# Shaping a nanobody against a PadR-family regulator

How can a binder cover aromatic and aliphatic side chains while also accommodating the flexible, positively charged lysines beside them? That is the problem posed by this site on a PadR-family transcriptional regulator from Exiguobacterium, where helices meet a lysine-rich loop.

Target sequence: MPRNDTIELGELTDSMFYILLALTEPRHGYLIMQFVEELTAGRMQIGPASMYTIIKKLVAAGLIHPLDGDGKKKSYLITDAGRDLLRDDVKRRQAIVEDARFILEGEGHV

Starting nanobody sequence: QVQLVESGGGLVQPGGSLRLSCVDSRSGVDADLMNWYRQAPGKERELVAALFDGIEASYADSVKGRFTISRDNAKNTVYLQMRDLKPEDTAVYYCNLFIVDDDDDDPWGQGTQVTVSS

Predicted starting complex, target first:
Amino acid sequence: MPRNDTIELGELTDSMFYILLALTEPRHGYLIMQFVEELTAGRMQIGPASMYTIIKKLVAAGLIHPLDGDGKKKSYLITDAGRDLLRDDVKRRQAIVEDARFILEGEGHV
Amino acid sequence: QVQLVESGGGLVQPGGSLRLSCVDSRSGVDADLMNWYRQAPGKERELVAALFDGIEASYADSVKGRFTISRDNAKNTVYLQMRDLKPEDTAVYYCNLFIVDDDDDDPWGQGTQVTVSS
């Protein structure tokens, strides 16, 4: 159960991260997939089955919840807990990038 | 216990048509995602078509414009209409459903063989 372990440790996989970003506004599954592809200019393409597996895990973890939508399509929206986790993960990623920049940019200094 | 049964496969000439059916024994179940996959000999299973919320469809590039995924009004049967069939479409075809509120994953069915040969 490797991906559930990541959520339990308070870390997001890249796919979970982008799905949570997409769900800062209400979206149904087709639009989530489309949003992530457009946001990343094709760098991240999440397959439908993988996306719904992640949605299932995020719902179970209380990080997103389903909405009624238009009655035919099930939309999802991030919870307050999901927003907090997303913000914390942004800080974690920023720190990782800054550590790498410190080393890599230091290589270019005399 | 949930069982998915695929049918409608067979031997067909290039350019021919087939309609596959996938019956879900859970009459009235409204799956969040309905998929068709295929697996050719010696290859990995690949996604062919997906139906989101029973409404929005997406397709693999190799079948776009030739295949259509749909479901019936009772929401217990998923179809894959295949037109302009090519030898490279030869595979065992499987359906699969995802239900977000269901804790259990559905097992794969036995699939239905499609053979496109002249």

Numbering runs sequentially along each chain, without an antibody scheme. All structures and binding outcomes here are computed predictions, not assay measurements.

The target's helices present Y30, M33, P48, Y52 and K56, and its loop presents K72, K73 and K74. Each mutant is built on the incumbent, the best design so far, and compared with it. The starting nanobody is the first incumbent.

## F to M at position 52, D to Y at position 53

In the binder's CDR2, F52 nestles among target G29, Y30, M33, P48, M51 and Y52, while D53 rests against target K73. With methionine and tyrosine in their places, the binder likely ranks far below the incumbent. No reliable bound structure emerges, so contacts cannot explain the drop, and neither substitution can be blamed alone.

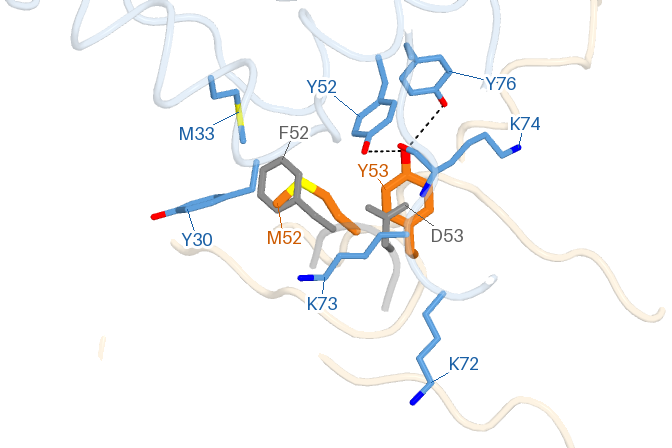
F to M at position 52 and D to Y at position 53, with old side chains gray, new ones orange, and target residues, including Y30, Y52 and K73, blue. In every panel, a dashed line is a polar contact in that particular model; the text counts only contacts that most of the models share.

## A to I at position 50

Binder A50 sets its methyl group against target P48. The isoleucine form is predicted to perform far worse than the incumbent. Its placement on the target is uncertain, but a branched side chain may simply be too large for this spot.

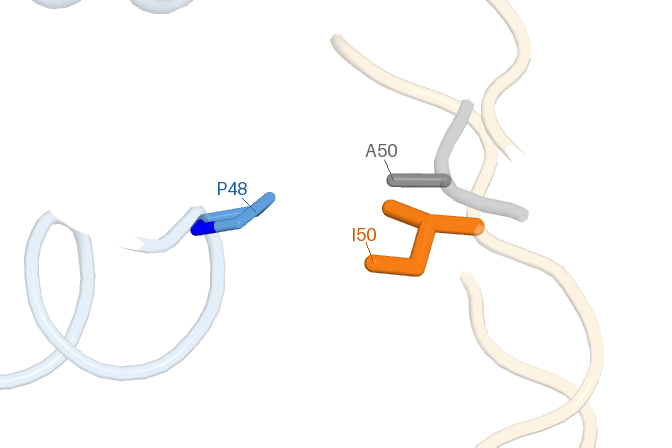
A to I at position 50, beside target P48.

## E to D at position 56

Binder E56 lies against target Y30 and K73, forming a salt bridge with the lysine. Swapped into the incumbent, aspartate greatly boosts predicted binding and is carried forward.

D56 keeps the Y30 contact and the bridge, while binder D53 gains a hydrogen bond to the target's K74 backbone. Delivering the same charge on a side chain one methylene shorter may let CDR2 settle better against the lysine loop.

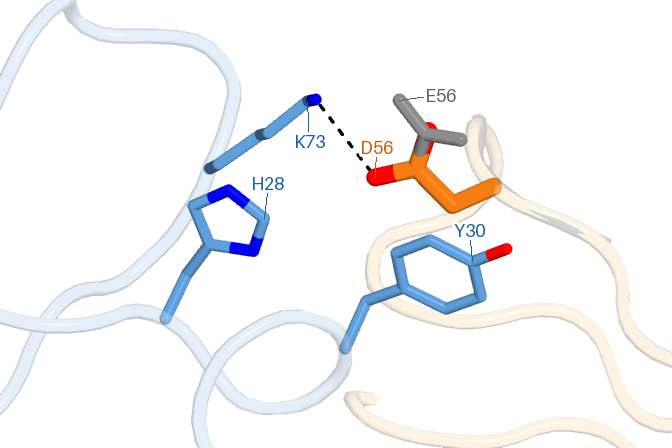
E to D at position 56, with target H28, Y30 and K73.

## D to S at position 32

In CDR1, binder D32 touches target Y52 and pairs with the charge of K74. With serine here, interaction is expected to be disfavored. S32 still meets Y52, but the salt bridge disappears, as does the bond from binder D53 to the K74 backbone. The acid probably helps hold that loop.

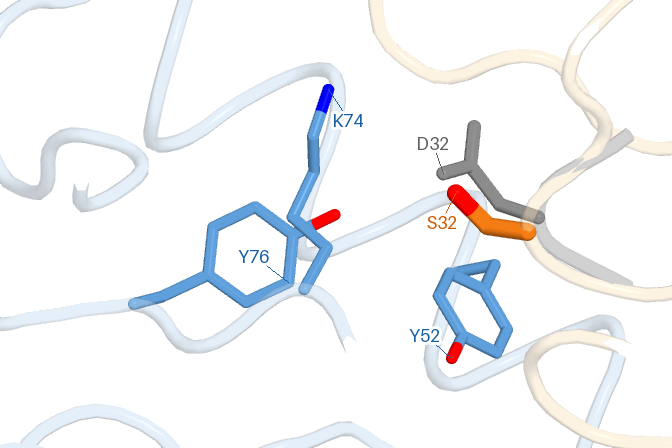
D to S at position 32, with target Y52, K74 and Y76.

## F to W at position 52, D to F at position 56

This mutant enlarges binder F52, which lies against the target helices, and replaces D56, the partner of target Y30 and K73. The pair likely disfavors complex formation.

W52 adds target G47 to the old contacts, and F56 meets target H28 and Y30 but makes no salt bridge. Binder D53 trades its K74 bond for bonds to target H28 and the Y30 backbone. The new contacts apparently fail to repay those lost, though the substitutions' effects cannot be separated.

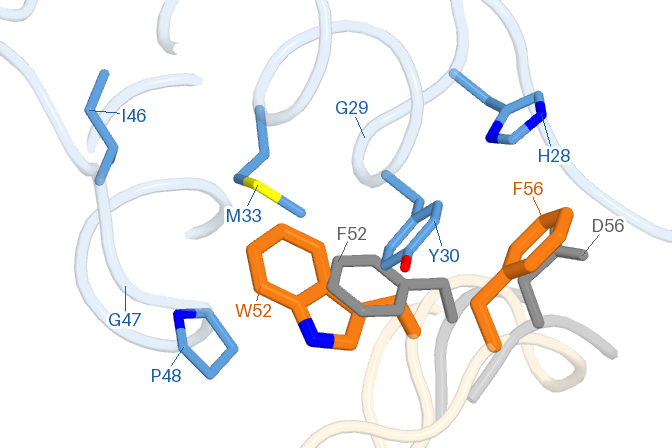
F to W at position 52 and D to F at position 56, near target H28, Y30, G47 and P48.

## D to W at position 103

In CDR3, binder D103 only grazes target K56. With tryptophan, the binder likely ranks below the incumbent. W103 is just as peripheral, so the contacts do not explain the decline.

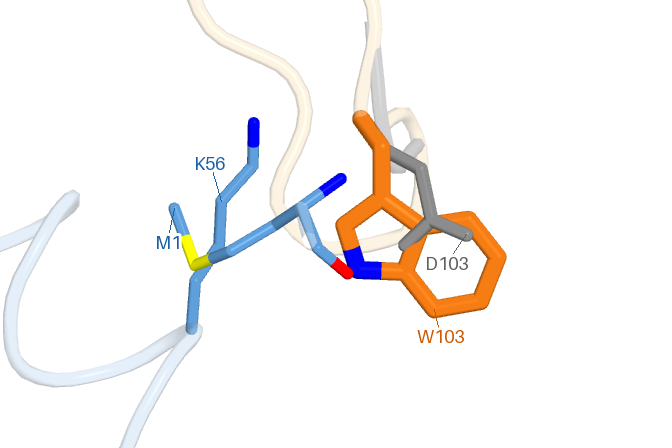
D to W at position 103, with target M1 and K56.

## V to Y at position 100

Binder V100 fits against Y52, I55 and K56 on a target helix. The tyrosine form is predicted to perform worse than the incumbent. Y100 exchanges those partners for target V59, and binder D53 loses its bond to the K74 backbone. The ring is probably too bulky for valine's niche.

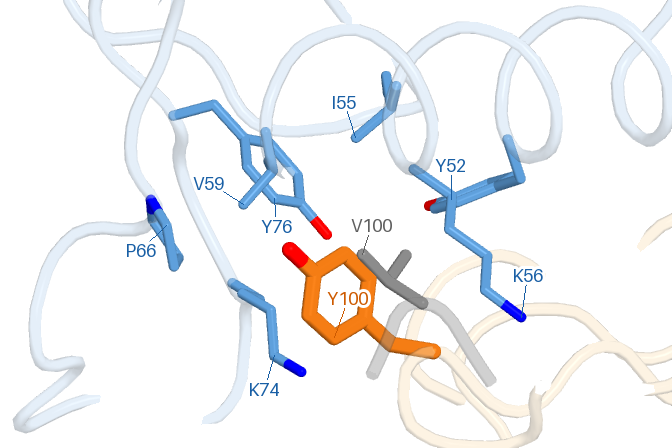
V to Y at position 100, near target Y52, I55, K56 and V59.

## N to G at position 35, D to L at position 102

Binder N35 brushes target P48 and A49, while D102 hydrogen-bonds through its backbone to target K56. Introducing glycine and leucine leaves modeled binding about the same, and the incumbent stays. G35 has no stable target contact, and L102 retains the hydrogen bond. Plausibly, little was at stake at 35, and a backbone bond can survive a side-chain change.

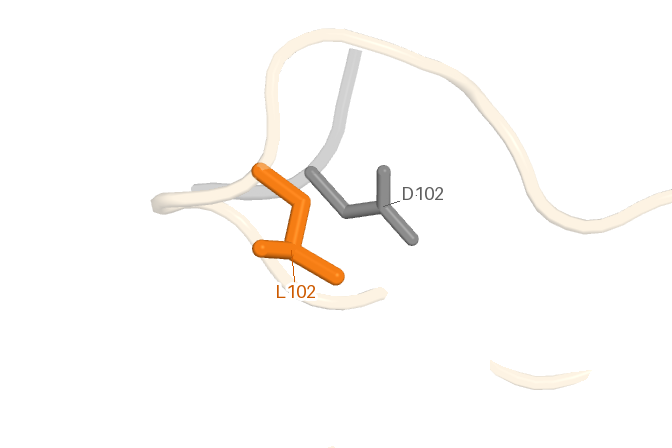
D to L at position 102, with no target residue close enough to draw.

## N to M at position 35, F to I at position 98

Binder N35 scarcely reaches target P48 and A49, whereas F98 lies against target A49 and Y52. With methionine and isoleucine, interaction is expected to be favored, and this mutant becomes the incumbent.

M35 now sits against A49, and I98 retains both of phenylalanine's partners. The two aliphatic side chains may fit this helix face better, but neither can take the credit alone.

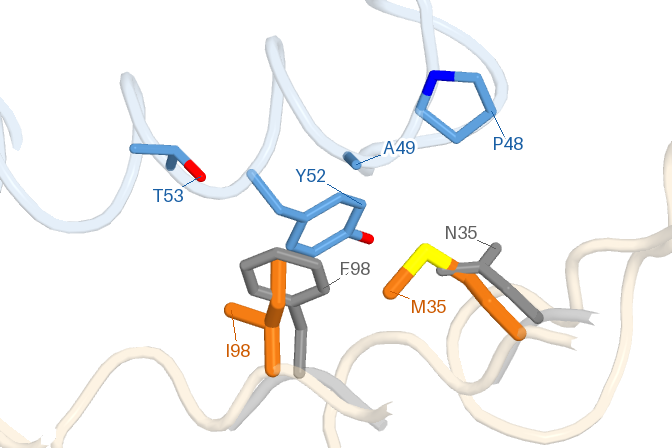
N to M at position 35 and F to I at position 98, with target P48, A49, Y52 and T53.

## D to A at position 32

Binder D32 still contacts target Y52 and bridges to K74. Alanine likely disfavors complex formation strongly. A32 keeps only the Y52 contact. Elsewhere, binder D53 loses its K74 backbone bond, binder I55 leaves target K72, and binder V100 leaves target V59. Together with the serine mutant, this suggests that the carboxylate steadies the wider interface.

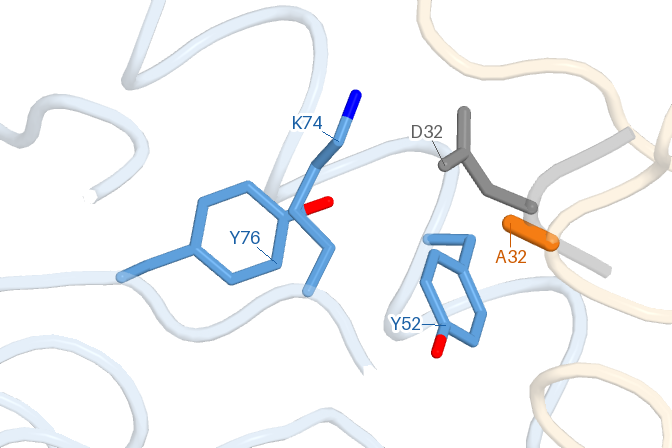
D to A at position 32, with target Y52, K74 and Y76.

## D to S at position 56, S to D at position 58

These substitutions move an acid from binder position 56, where it engages target Y30 and K73, to position 58, where serine skims target P48. With both, the binder likely ranks far below the incumbent.

S56 hydrogen-bonds to K73 and D58 meets Y30, but the salt bridge and binder D53's bond to K74 are gone. Net charge is unchanged, so the placement of the charge appears to matter.

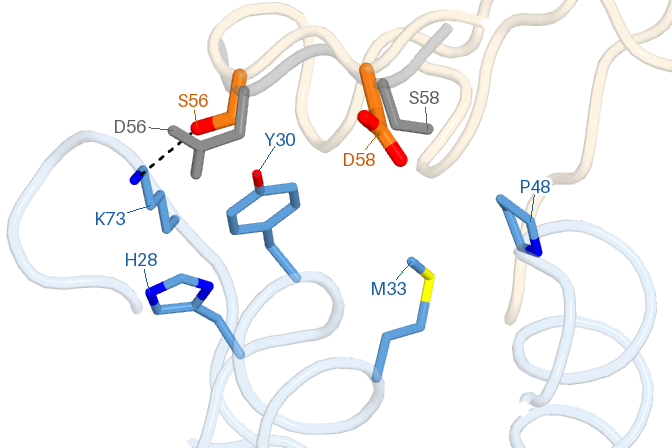
D to S at position 56 and S to D at position 58, near target Y30, P48 and K73.

## D to E at position 53

Binder D53 leans on target K73 and bonds to the K74 backbone. The glutamate form is predicted to perform worse than the incumbent. E53 stays against K73 but bonds to target Y52 instead, while binder D101 gains a salt bridge to K74. The longer acid probably overshoots the backbone site, and the new interactions seem not to compensate.

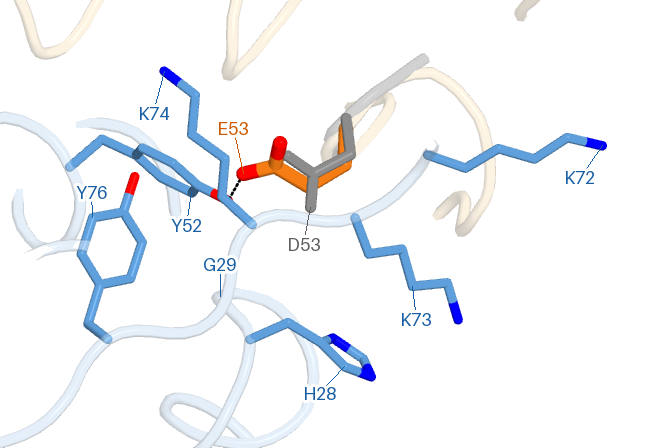
D to E at position 53, near target Y52, K73 and K74.

## I to Y at position 99

Binder I99 makes only glancing contact with target K56. Swapped into the incumbent, tyrosine impairs predicted binding. Y99 gains no partner, and binder D53 loses its K74 bond. An indirect shift is possible, but the local contacts offer no explanation.

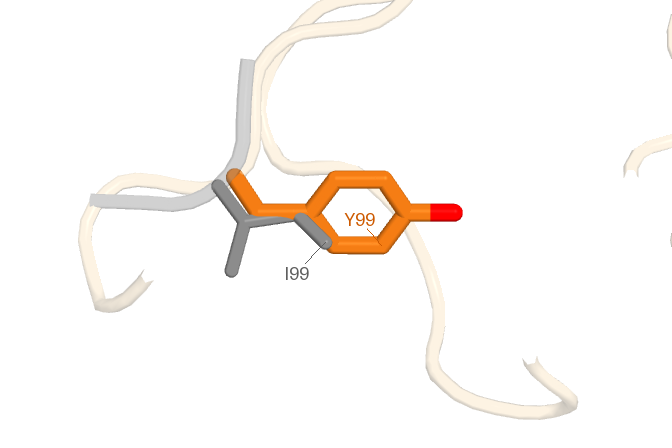
I to Y at position 99, with no target residue near enough to show.

## L to T at position 33, I to W at position 55

Binder L33 covers target P48 and Y52, and binder I55 lies along target K72 and K73. With threonine and tryptophan, interaction is expected to be strongly disfavored. The complex cannot be modeled with confidence. Lost hydrophobic coverage at 33, crowding at 55, or both could be responsible.

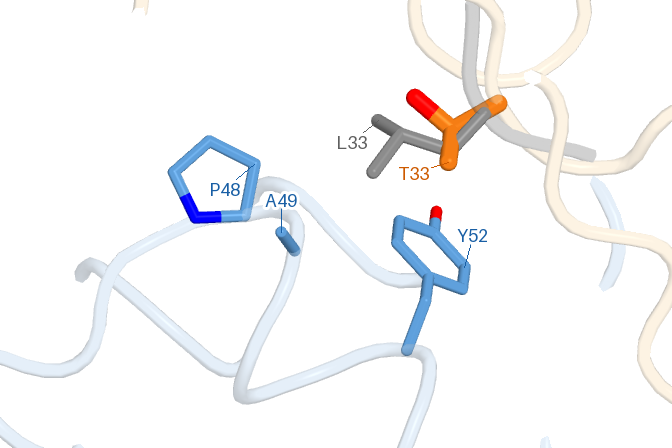
L to T at position 33, with target P48, A49 and Y52.

## F to Y at position 52

Binder F52 sits among target G29, Y30, M33, P48, M51 and Y52. Adding a hydroxyl to its ring likely disfavors complex formation. The new tyrosine loses G29 and M51, and binder D53 loses its K74 bond. This largely nonpolar pocket seems ill suited to the extra length and polarity.

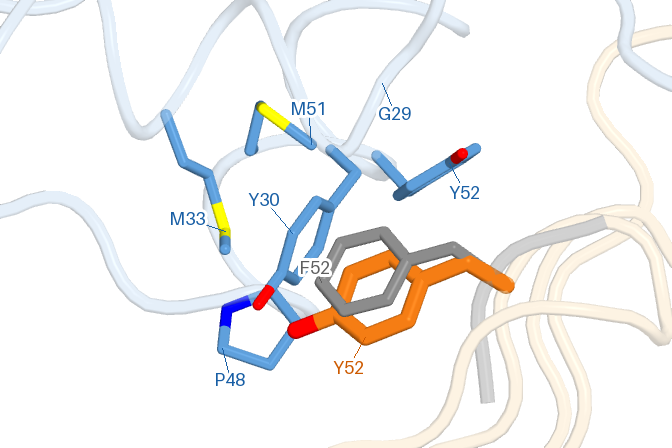
F to Y at position 52, among target G29, Y30, M33, P48, M51 and Y52.

## S to Y at position 58, I to L at position 99

Binder S58 and I99 lie at the fringe, just reaching target P48 and K56 respectively. With tyrosine and leucine, the binder likely ranks alongside the incumbent, which is retained. Y58 rests on target M33 and P48, while L99 remains marginal. The added contact may be worth little, or the substitutions may offset each other.

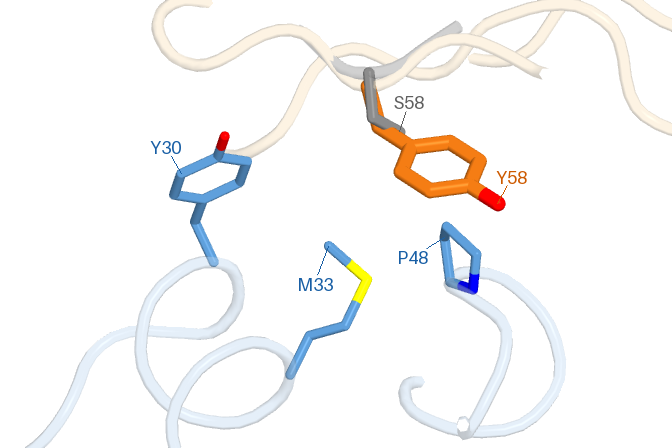
S to Y at position 58, with target Y30, M33 and P48.

## D to Q at position 104

Binder D104 hydrogen-bonds through its backbone to target K56. The glutamine form is predicted to perform on a par with the incumbent and is not adopted. Q104 makes the same bond, which presumably does not need the side-chain charge.

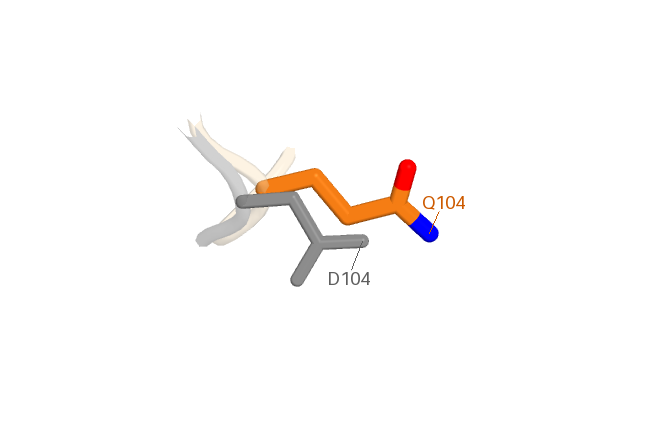
D to Q at position 104, with no target residue close enough to draw.

## The resulting design and what the target wants

The best design carries E to D at position 56, N to M at position 35 and F to I at position 98. Its predicted binding is far better than that of the starting nanobody, and its interface is modeled with confidence.

Final sequence: QVQLVESGGGLVQPGGSLRLSCVDSRSGVDADLMMWYRQAPGKERELVAALFDGIDASYADSVKGRFTISRDNAKNTVYLQMRDLKPEDTAVYYCNLIIVDDDDDDPWGQGTQVTVSS

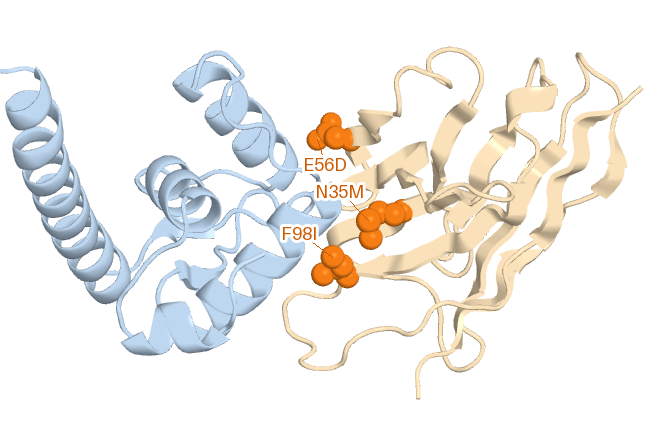
The whole final complex, with the target pale blue, the binder pale orange and side chains that differ from the start as orange spheres.

At the lysine loop, the predictions favor precisely placed aspartates: binder D32 pairing with target K74, D56 pairing with target K73, and D53 bonding to the K74 backbone. Length matters as well as charge, since aspartate outperforms glutamate at both 53 and 56. Many poorer mutants lose the D53 bond, even when the substitution lies elsewhere.

On the helices, they favor hydrophobic side chains sized to fit. Binder F52 fills the central pocket, while small A50 joins L33 and framework L47 around target P48. Binder M35 and I98 together cover target A49, and compact V100 lies against target Y52, I55, K56, V59 and Y76.

Binder positions 102 and 104 reach target K56 through their backbones and appear tolerant of change. The predictions argue against neutralizing or moving the key aspartates, adding bulk at binder positions 50, 52 or 100, and assuming that a large aromatic is harmless at peripheral positions such as 99 and 103.